The target is a histidine kinase from Alphaproteobacteria, possibly a single domain of it: MIDWDRVAELRDEVGAEDFREVVDLFLEEVDEVIKRMKAMSDSSSLEQDLHFLKGSSLNLGFAAFSALCRDGEKAAREGRSEVINMAKIFDSYAQSRSEFISRAVA

The starting minibinder is: GRNYSARALIKPEKKRFFVIVRLKNGDRLFIHTRPGAPPGGFKVIIFDHDSDGKLQKYDMDEDELLALLRKYGVDEVVELAEAYVAAANA

Computed backbone of the complex, before any changes:
């Protein structure tokens, strides 16, 4: 679910003192994109949103979520958006976010 | 004007600059200072369509960062970076 070596690397890169605030910065942006995707009735920005989520999740170490975003991005790019399991993507984010907060910023 | 969004955490007195930029096409930049580094040194992490699923990490000085930000057309982030450098060097 979480690449904890990447989490430790991010903490070292930004500094332990600022890590929580930087995580909050990342999570605020990702939360906003997820909320917009849940509210949308069409897929006009789906490829771009999944591309962004893939990149953000790599920074945070959300490995399982990133893989789902990668697969969804590819499907959207190929015009196969109907095969994307959005509920699974949203559930993976919620689970990753919960696990991350309980262990990384506790 | 609204071809991107940005979120910032900037503490010039502590020499900390953290900015996330989301471009309209889904590309992203993460710009940050390093702990203990002198002012004007930045890490820049780029995720773009040419990245093939990888984060691209660069070390940049102020002039390199500003040139990059102007190339992307993210004028408000340019202003944030200029203000940060001026304040952190004061």
């Amino acid at each position: 679910m979480i690449d904890w070596d990447r989490v430790a690397e991010l903490r070292d890169e930004v500094g332990a003192e600022d890590f929580r605030e930087v995580v909050d910065l990342f999570l605020e942006e990702v939360d906003e994109v997820i909320k917009r995707m849940k509210a949308m009735s069409d897929s006009s920005s789906l490829e771009q949103d999944l591309h962004f989520l893939k990149g953000s999740s790599l920074n945070l170490g959300f490995a399982a979520f990133s893989a789902l975003c990668r697969d969804g991005e590819k499907a959207a790019r190929e015009g196969r958006s109907e095969v994307i399991n959005m509920a699974k993507i949203f559930d993976s984010y919620a689970q990753s976010r919960s696990e991350f907060i309980s262990r990384a910023v506790a | 004007g609204r071809n991107y969004s940005a979120r910032a955490l900037i503490k010039p007195e502590k020499k900390r600059f953290f900015v996330i930029v989301r471009l309209k096409n889904g590309d992203r930049l993460f710009i940050h200072t390093r702990p203990g580094a002198p002012p004007g040194g930045f890490k820049v992490i780029i995720f773009d369509h040419d990245s093939d699923g990888k984060l691209q990490k660069y070390d940049m000085d102020e002039d390199e960062l500003l040139a990059l930000l102007r190339k992307y057309g993210v004028d408000e982030v340019v202003e944030l970076a200029e203000a940060y450098v001026a304040a952190a060097n004061a």

All structures and effects on binding described here are computed, not measured.

Round 1 makes the replacement S5T in the binder's first strand, where serine hydrogen-bonds to target Glu29. The prediction is essentially unchanged, so the starting sequence remains the working design. Threonine only grazes Glu29, and its extra methyl group seems to add little.

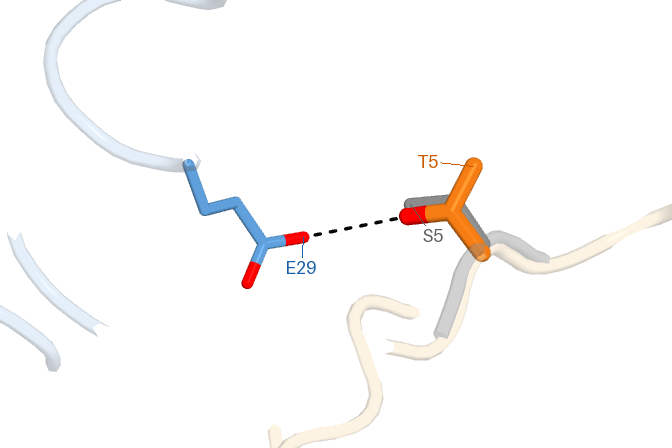
S5T beside target Glu29, with the old side chain in gray, the new one in orange and target residues in blue. The close-ups each come from a single predicted structure, whose polar contacts are dashed; a bond that most other predictions lack is treated as absent in the text.

Round 2 combines S5T with H32L in strand 3, where histidine rests against target Glu13 and Val14. The pair is predicted to bind better, and both replacements are kept. Leucine touches the same residues. Since S5T alone is neutral, H32L probably supplies the gain, with a nonpolar side chain better suited to the valine and the glutamate's carbon stem.

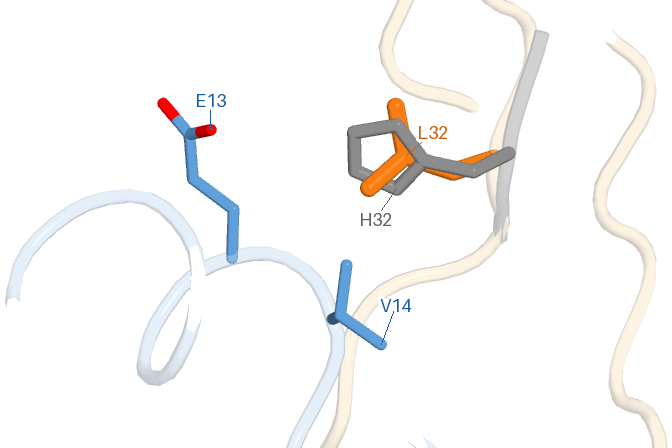
H32L with target Glu13 and Val14.

Round 3 tries I45F in strand 4, where isoleucine lightly brushes target Arg6, Glu13 and Asn59. It scores far below the working design. The ring leans on Glu13, which loses its salt bridge to binder Lys43, so the added bulk may disturb this charged patch.

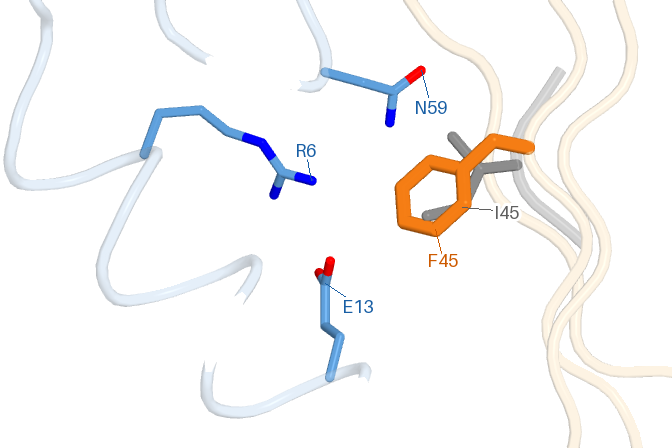
I45F with target Arg6, Glu13 and Asn59.

In round 4, L32V shortens the leucine that lies against target Glu13 and Val14. The variant comes out behind in the prediction. Valine reaches only Val14, and binder Pro35 loses its contacts with target Val14 and Gly15. Position 32 apparently needs reach as well as hydrophobicity.

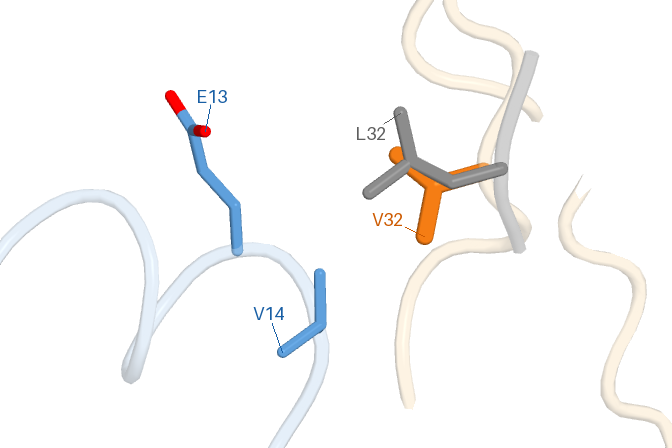
L32V with target Glu13 and Val14.

Round 5 tests R16Y in strand 2. The arginine forms a salt bridge with target Asp18 and a hydrogen bond to the backbone of target Val14. This replacement is expected to reduce affinity sharply. No reliable binding arrangement emerges, so there are no new contacts to inspect, though losing a positive charge beside an acidic surface is a plausible cause.

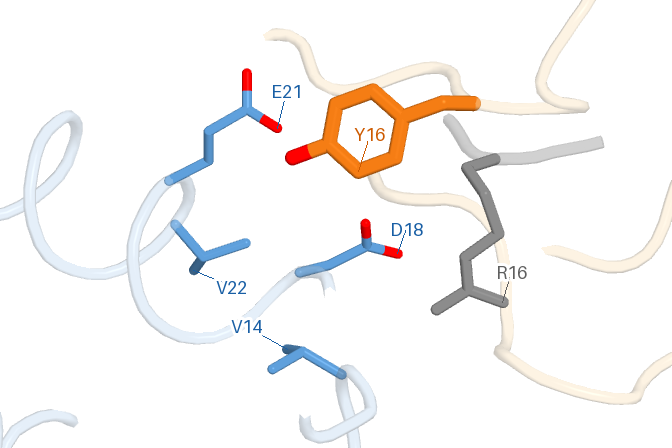
R16Y with target Val14, Asp18, Glu21 and Val22.

Round 6 pairs G26L in strand 3 with K57Q in strand 5. The glycine skims target Gln48, His51 and Phe52, while the lysine forms salt bridges with target Glu9 and Glu13, near the like-charged Arg6. Together they are predicted to be very harmful, and the binder cannot be placed with confidence. Crowding at position 26, lost charge pairing at position 57, or both could be responsible.

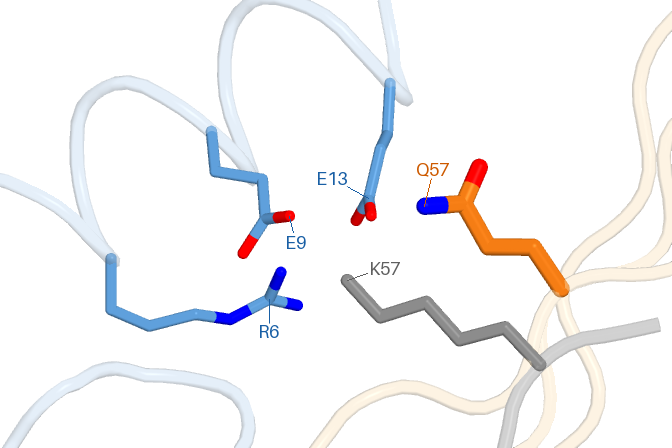
K57Q laid onto the earlier design's pose, with target Arg6, Glu9 and Glu13.

Round 7 makes R28M in strand 3, where arginine touches target Phe52, hydrogen-bonds to Ser56 and pairs with Glu29. It comes out ahead in the prediction and joins the working design. Methionine settles against target Phe26, Phe52, Gly55 and Ser56, while binder Arg7 and Arg22 regain salt bridges to Glu29. A flexible nonpolar chain likely suits this partly aromatic surface, leaving the neighboring arginines to handle the charge.

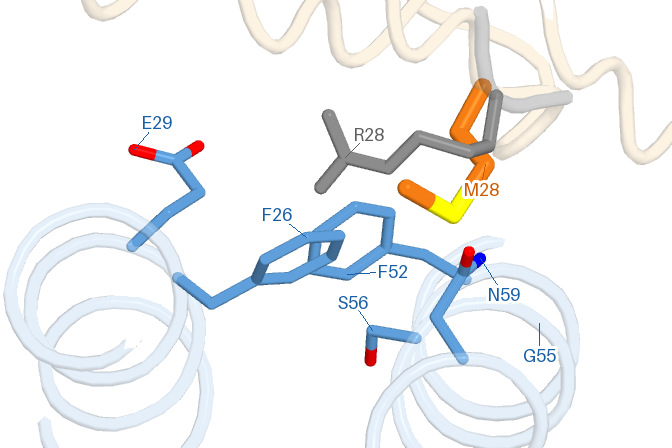
R28M with target Phe26, Glu29, Phe52, Gly55, Ser56 and Asn59.

Round 8 puts a ring in place of that methionine, M28F, on the same patch around target Phe26 and Phe52. The two designs score about level, and methionine stays. Phenylalanine keeps the old partners and adds target Asn59, but binder Phe47 loses target Leu58, so gains and losses may cancel.

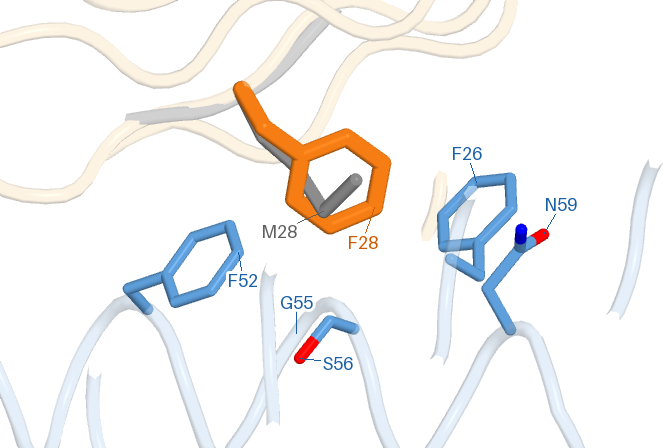
M28F with target Phe26, Phe52, Gly55, Ser56 and Asn59.

Round 9 combines L32F, at the contact with target Glu13 and Val14, and K54D, at a loop position with no lasting target contact. The pair is predicted to be harmless but no help, and is not kept. Phenylalanine covers the same residues as leucine and the aspartate finds no steady partner, suggesting that position 32 accepts a larger hydrophobic group.

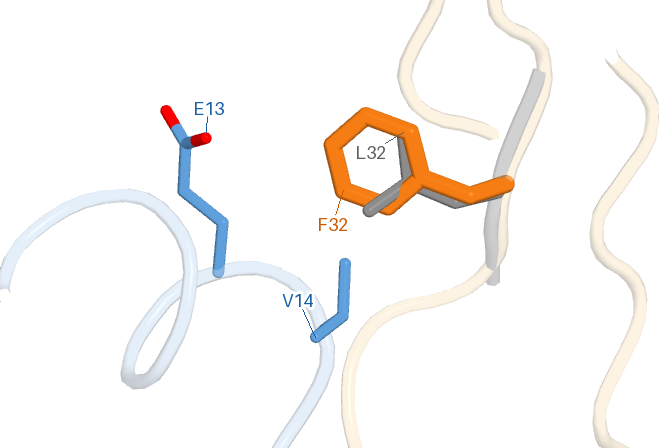
L32F with target Glu13 and Val14.

Round 10 brings I20L in strand 2 and R34G in a loop. The isoleucine sits on target Leu25 and Phe26, while the arginine has no consistent target partner. This variant scores above the working design and replaces it. Leucine additionally reaches target Glu29, and glycine comes just within reach of Glu13 and Val14. Elsewhere, binder Arg16 gains a salt bridge to target Glu17, and binder Gly26 forms a backbone hydrogen bond with target Phe52. Better packing or a more flexible loop could explain the gain, but neither replacement is tested alone.

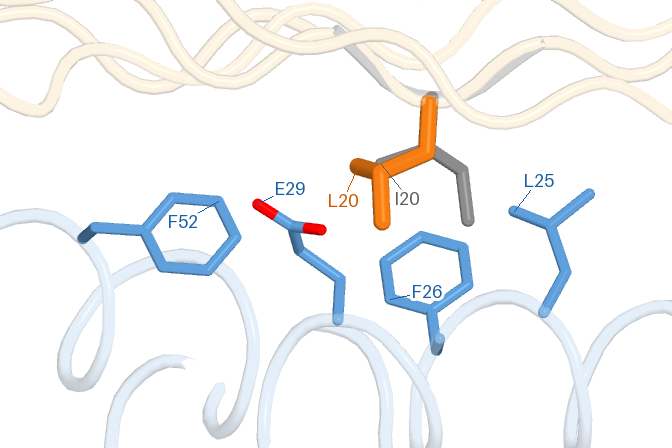
I20L with target Leu25, Phe26, Glu29 and Phe52.

Round 11 tries L20Y, enlarging the leucine that contacts target Leu25, Phe26 and Glu29. It is predicted to bind worse. Tyrosine gives up Leu25, reaches target Phe52 and hydrogen-bonds to target Ser56, which binder Met28 no longer touches. The new bond apparently does not repay the lost packing.

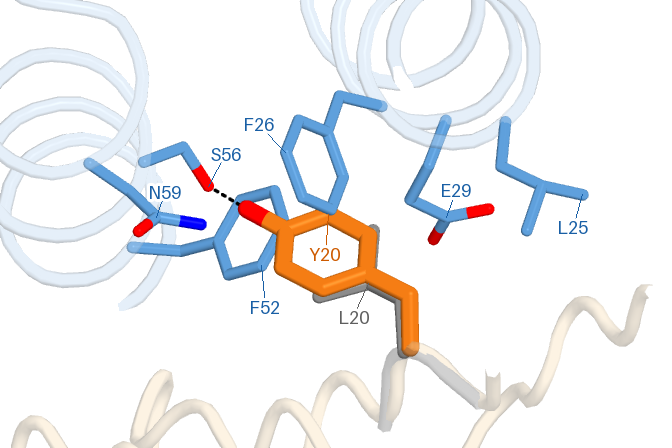
L20Y with target Leu25, Phe26, Glu29, Phe52, Ser56 and Asn59.

Round 12 changes two binder rings with F30Y and F47N. The first, in strand 3, covers target Val14, Val22 and Phe26, and the second, in strand 4, lies along target His51, Lys54 and Gly55. The pair falls far behind in the prediction. Tyrosine loses both valines and touches Phe26 and Asn59, while asparagine retains only Gly55. Both sites lose nonpolar contact, so either could account for much of the drop.

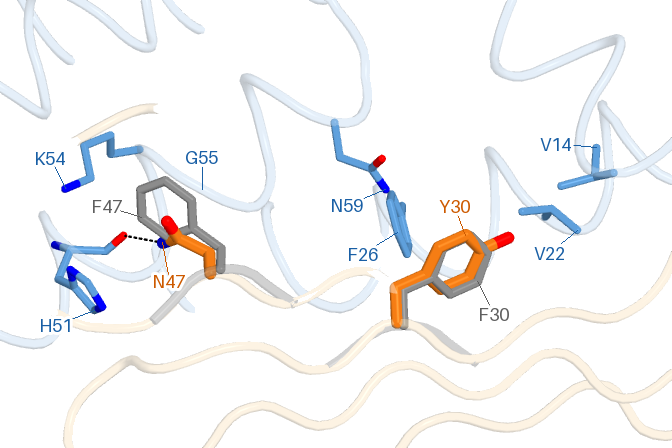
F30Y and F47N with target Val14, Val22, Phe26, His51, Lys54, Gly55 and Asn59.

In round 13, H49Y replaces a loop histidine that rests on target His51. Expected affinity stays about the same, and the working design keeps histidine. Tyrosine makes the same contact, so either ring seems adequate.

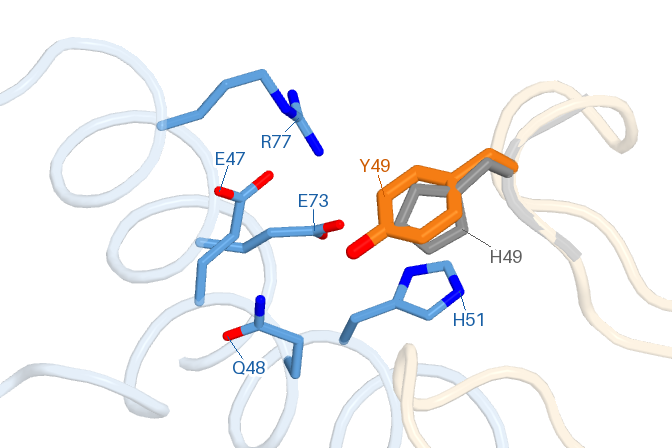
H49Y with target Glu47, Gln48, His51, Glu73 and Arg77.

Round 14 tests G34L on the loop glycine that grazes target Glu13 and Val14. The replacement is predicted to be harmful. Leucine finds no stable target contact, binder Arg16 loses its salt bridge to target Glu17, and binder Pro35 leaves target Gly15. Glycine may allow a loop shape that supports these neighbors.

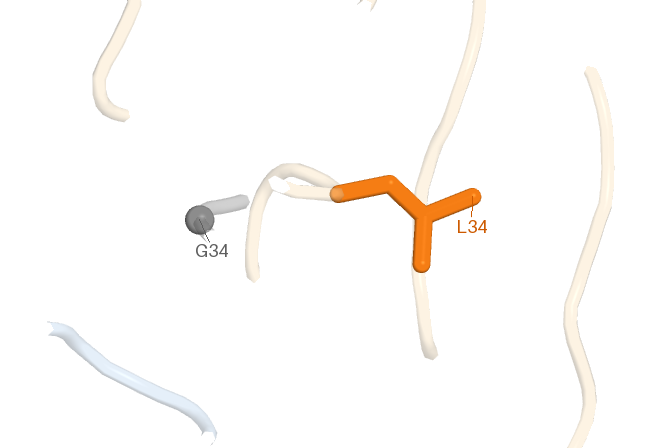
G34L with the old binder laid onto the new pose and no target residue close enough to draw.

Round 15 makes F18L in strand 2, where phenylalanine spans target Val14, Asp18 and Val22. It scores below the working design. Leucine holds Asp18 and Val22 but misses Val14, and is probably too small to cover the patch.

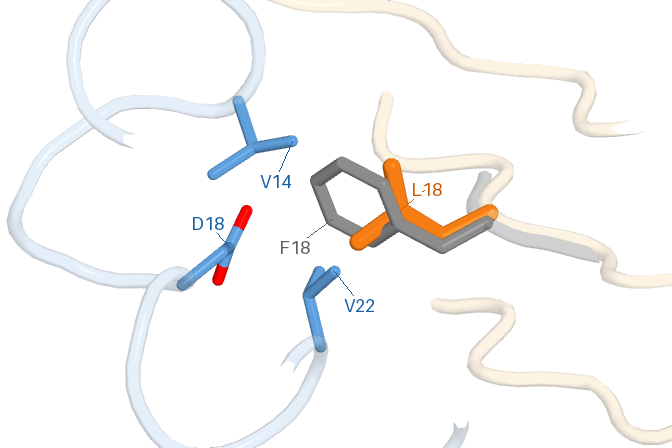
F18L with target Val14, Asp18 and Val22.

Round 16 pairs N25Q with G26T. The loop asparagine lightly touches target Gln48 and His51, and the glycine makes the backbone hydrogen bond with target Phe52. The variant is predicted to bind much worse. Glutamine has no steady target contact, threonine presses against Phe52 without that bond, and the binder shifts, breaking the salt bridge between its Lys11 and target Glu21. A side chain at position 26 may prevent close approach, although N25Q could contribute.

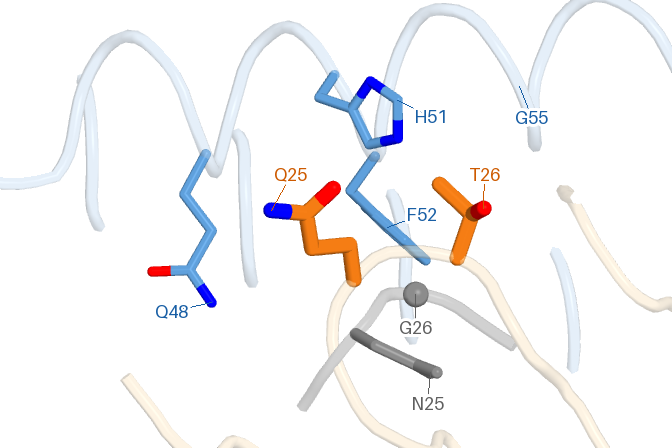
G26T and N25Q, the old binder laid onto the new pose, with target Gln48, His51, Phe52 and Gly55.

Round 17 combines K24R, at a loop lysine just reaching target Gln48, with F30V, at the ring covering target Val14, Val22 and Phe26. Together they are expected to reduce affinity. Arginine remains as peripheral as lysine, whereas valine keeps only Phe26, and binder Phe18 loses target Val14 and Asp18. Lost packing around position 30 is a plausible cause, though the two effects are not separated.

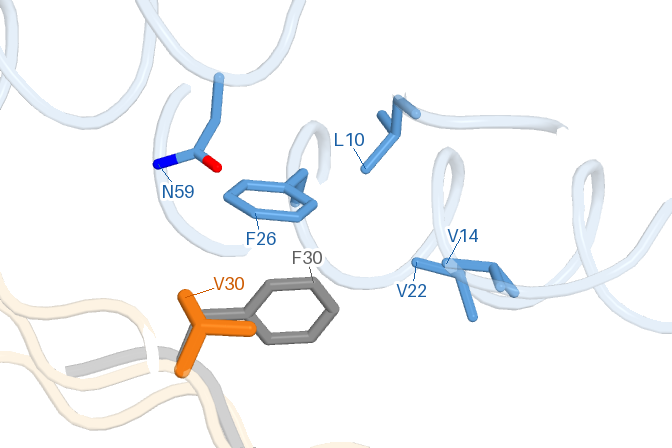
F30V with target Leu10, Val14, Val22, Phe26 and Asn59.

Round 18 joins L20Y to G26N, changing the leucine on target Leu25, Phe26 and Glu29 and the glycine bonded to target Phe52. It comes out far behind in the prediction. Tyrosine again trades Leu25 for Phe52. Asparagine hydrogen-bonds to target Asp49 and the Gln48 backbone, but the backbone bond to Phe52 is gone. Because L20Y alone costs less, G26N probably adds a penalty despite its new polar contacts.

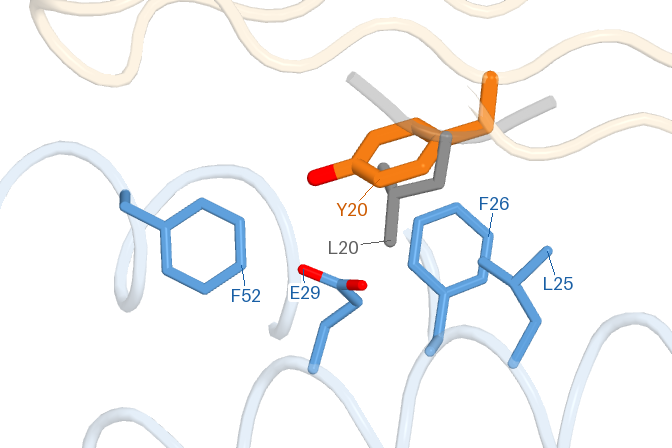
L20Y with target Leu25, Phe26, Glu29 and Phe52.

Round 19 tries G36H at a loop glycine whose backbone hydrogen-bonds to that of target Glu13. The prediction hardly moves, and glycine stays. Histidine loses the bond but leans on target Asp12, perhaps an even trade.

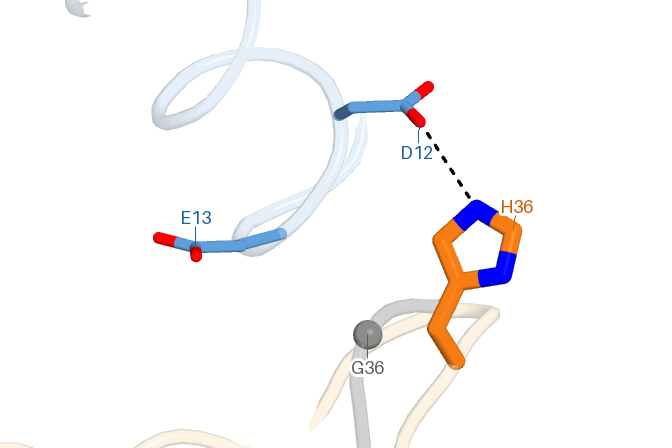
G36H with target Asp12 and Glu13.

The best design of the series is the one from round 10, carrying S5T, I20L, R28M, H32L and R34G. It has a confidently modelled interface and is predicted to bind far better than the start.

Its sequence is: GRNYTARALIKPEKKRFFVLVRLKNGDMLFILTGPGAPPGGFKVIIFDHDSDGKLQKYDMDEDELLALLRKYGVDEVVELAEAYVAAANA

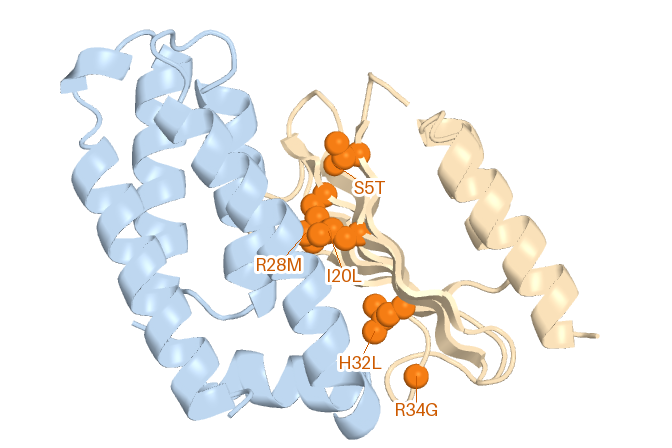
The final complex, with the target in pale blue, the binder in pale orange and side chains that differ from the start as orange spheres.

Against this target, the predictions favor a hydrophobic sheet face bordered by positive charge. On the binder, that means phenylalanines at 18 and 30 over target Val14 and Val22, leucine rather than tyrosine at 20, methionine or phenylalanine at 28 against target Phe52, and leucine or phenylalanine at 32. Binder Phe47 extends this face along target His51, Lys54 and Gly55. Around it, binder Arg7, Lys11, Arg16, Arg22 and Lys57 pair with the target's acidic residues, with the most direct evidence for Arg16.

The predictions also favor glycine at binder position 34 and probably at 26, although 26 is only ever changed alongside another residue. Positions 5, 36 and 49 tolerate the replacements tried. The changes to avoid are those that shrink the central hydrophobic side chains or make them polar, add a ring at 45, or remove the charge at 16.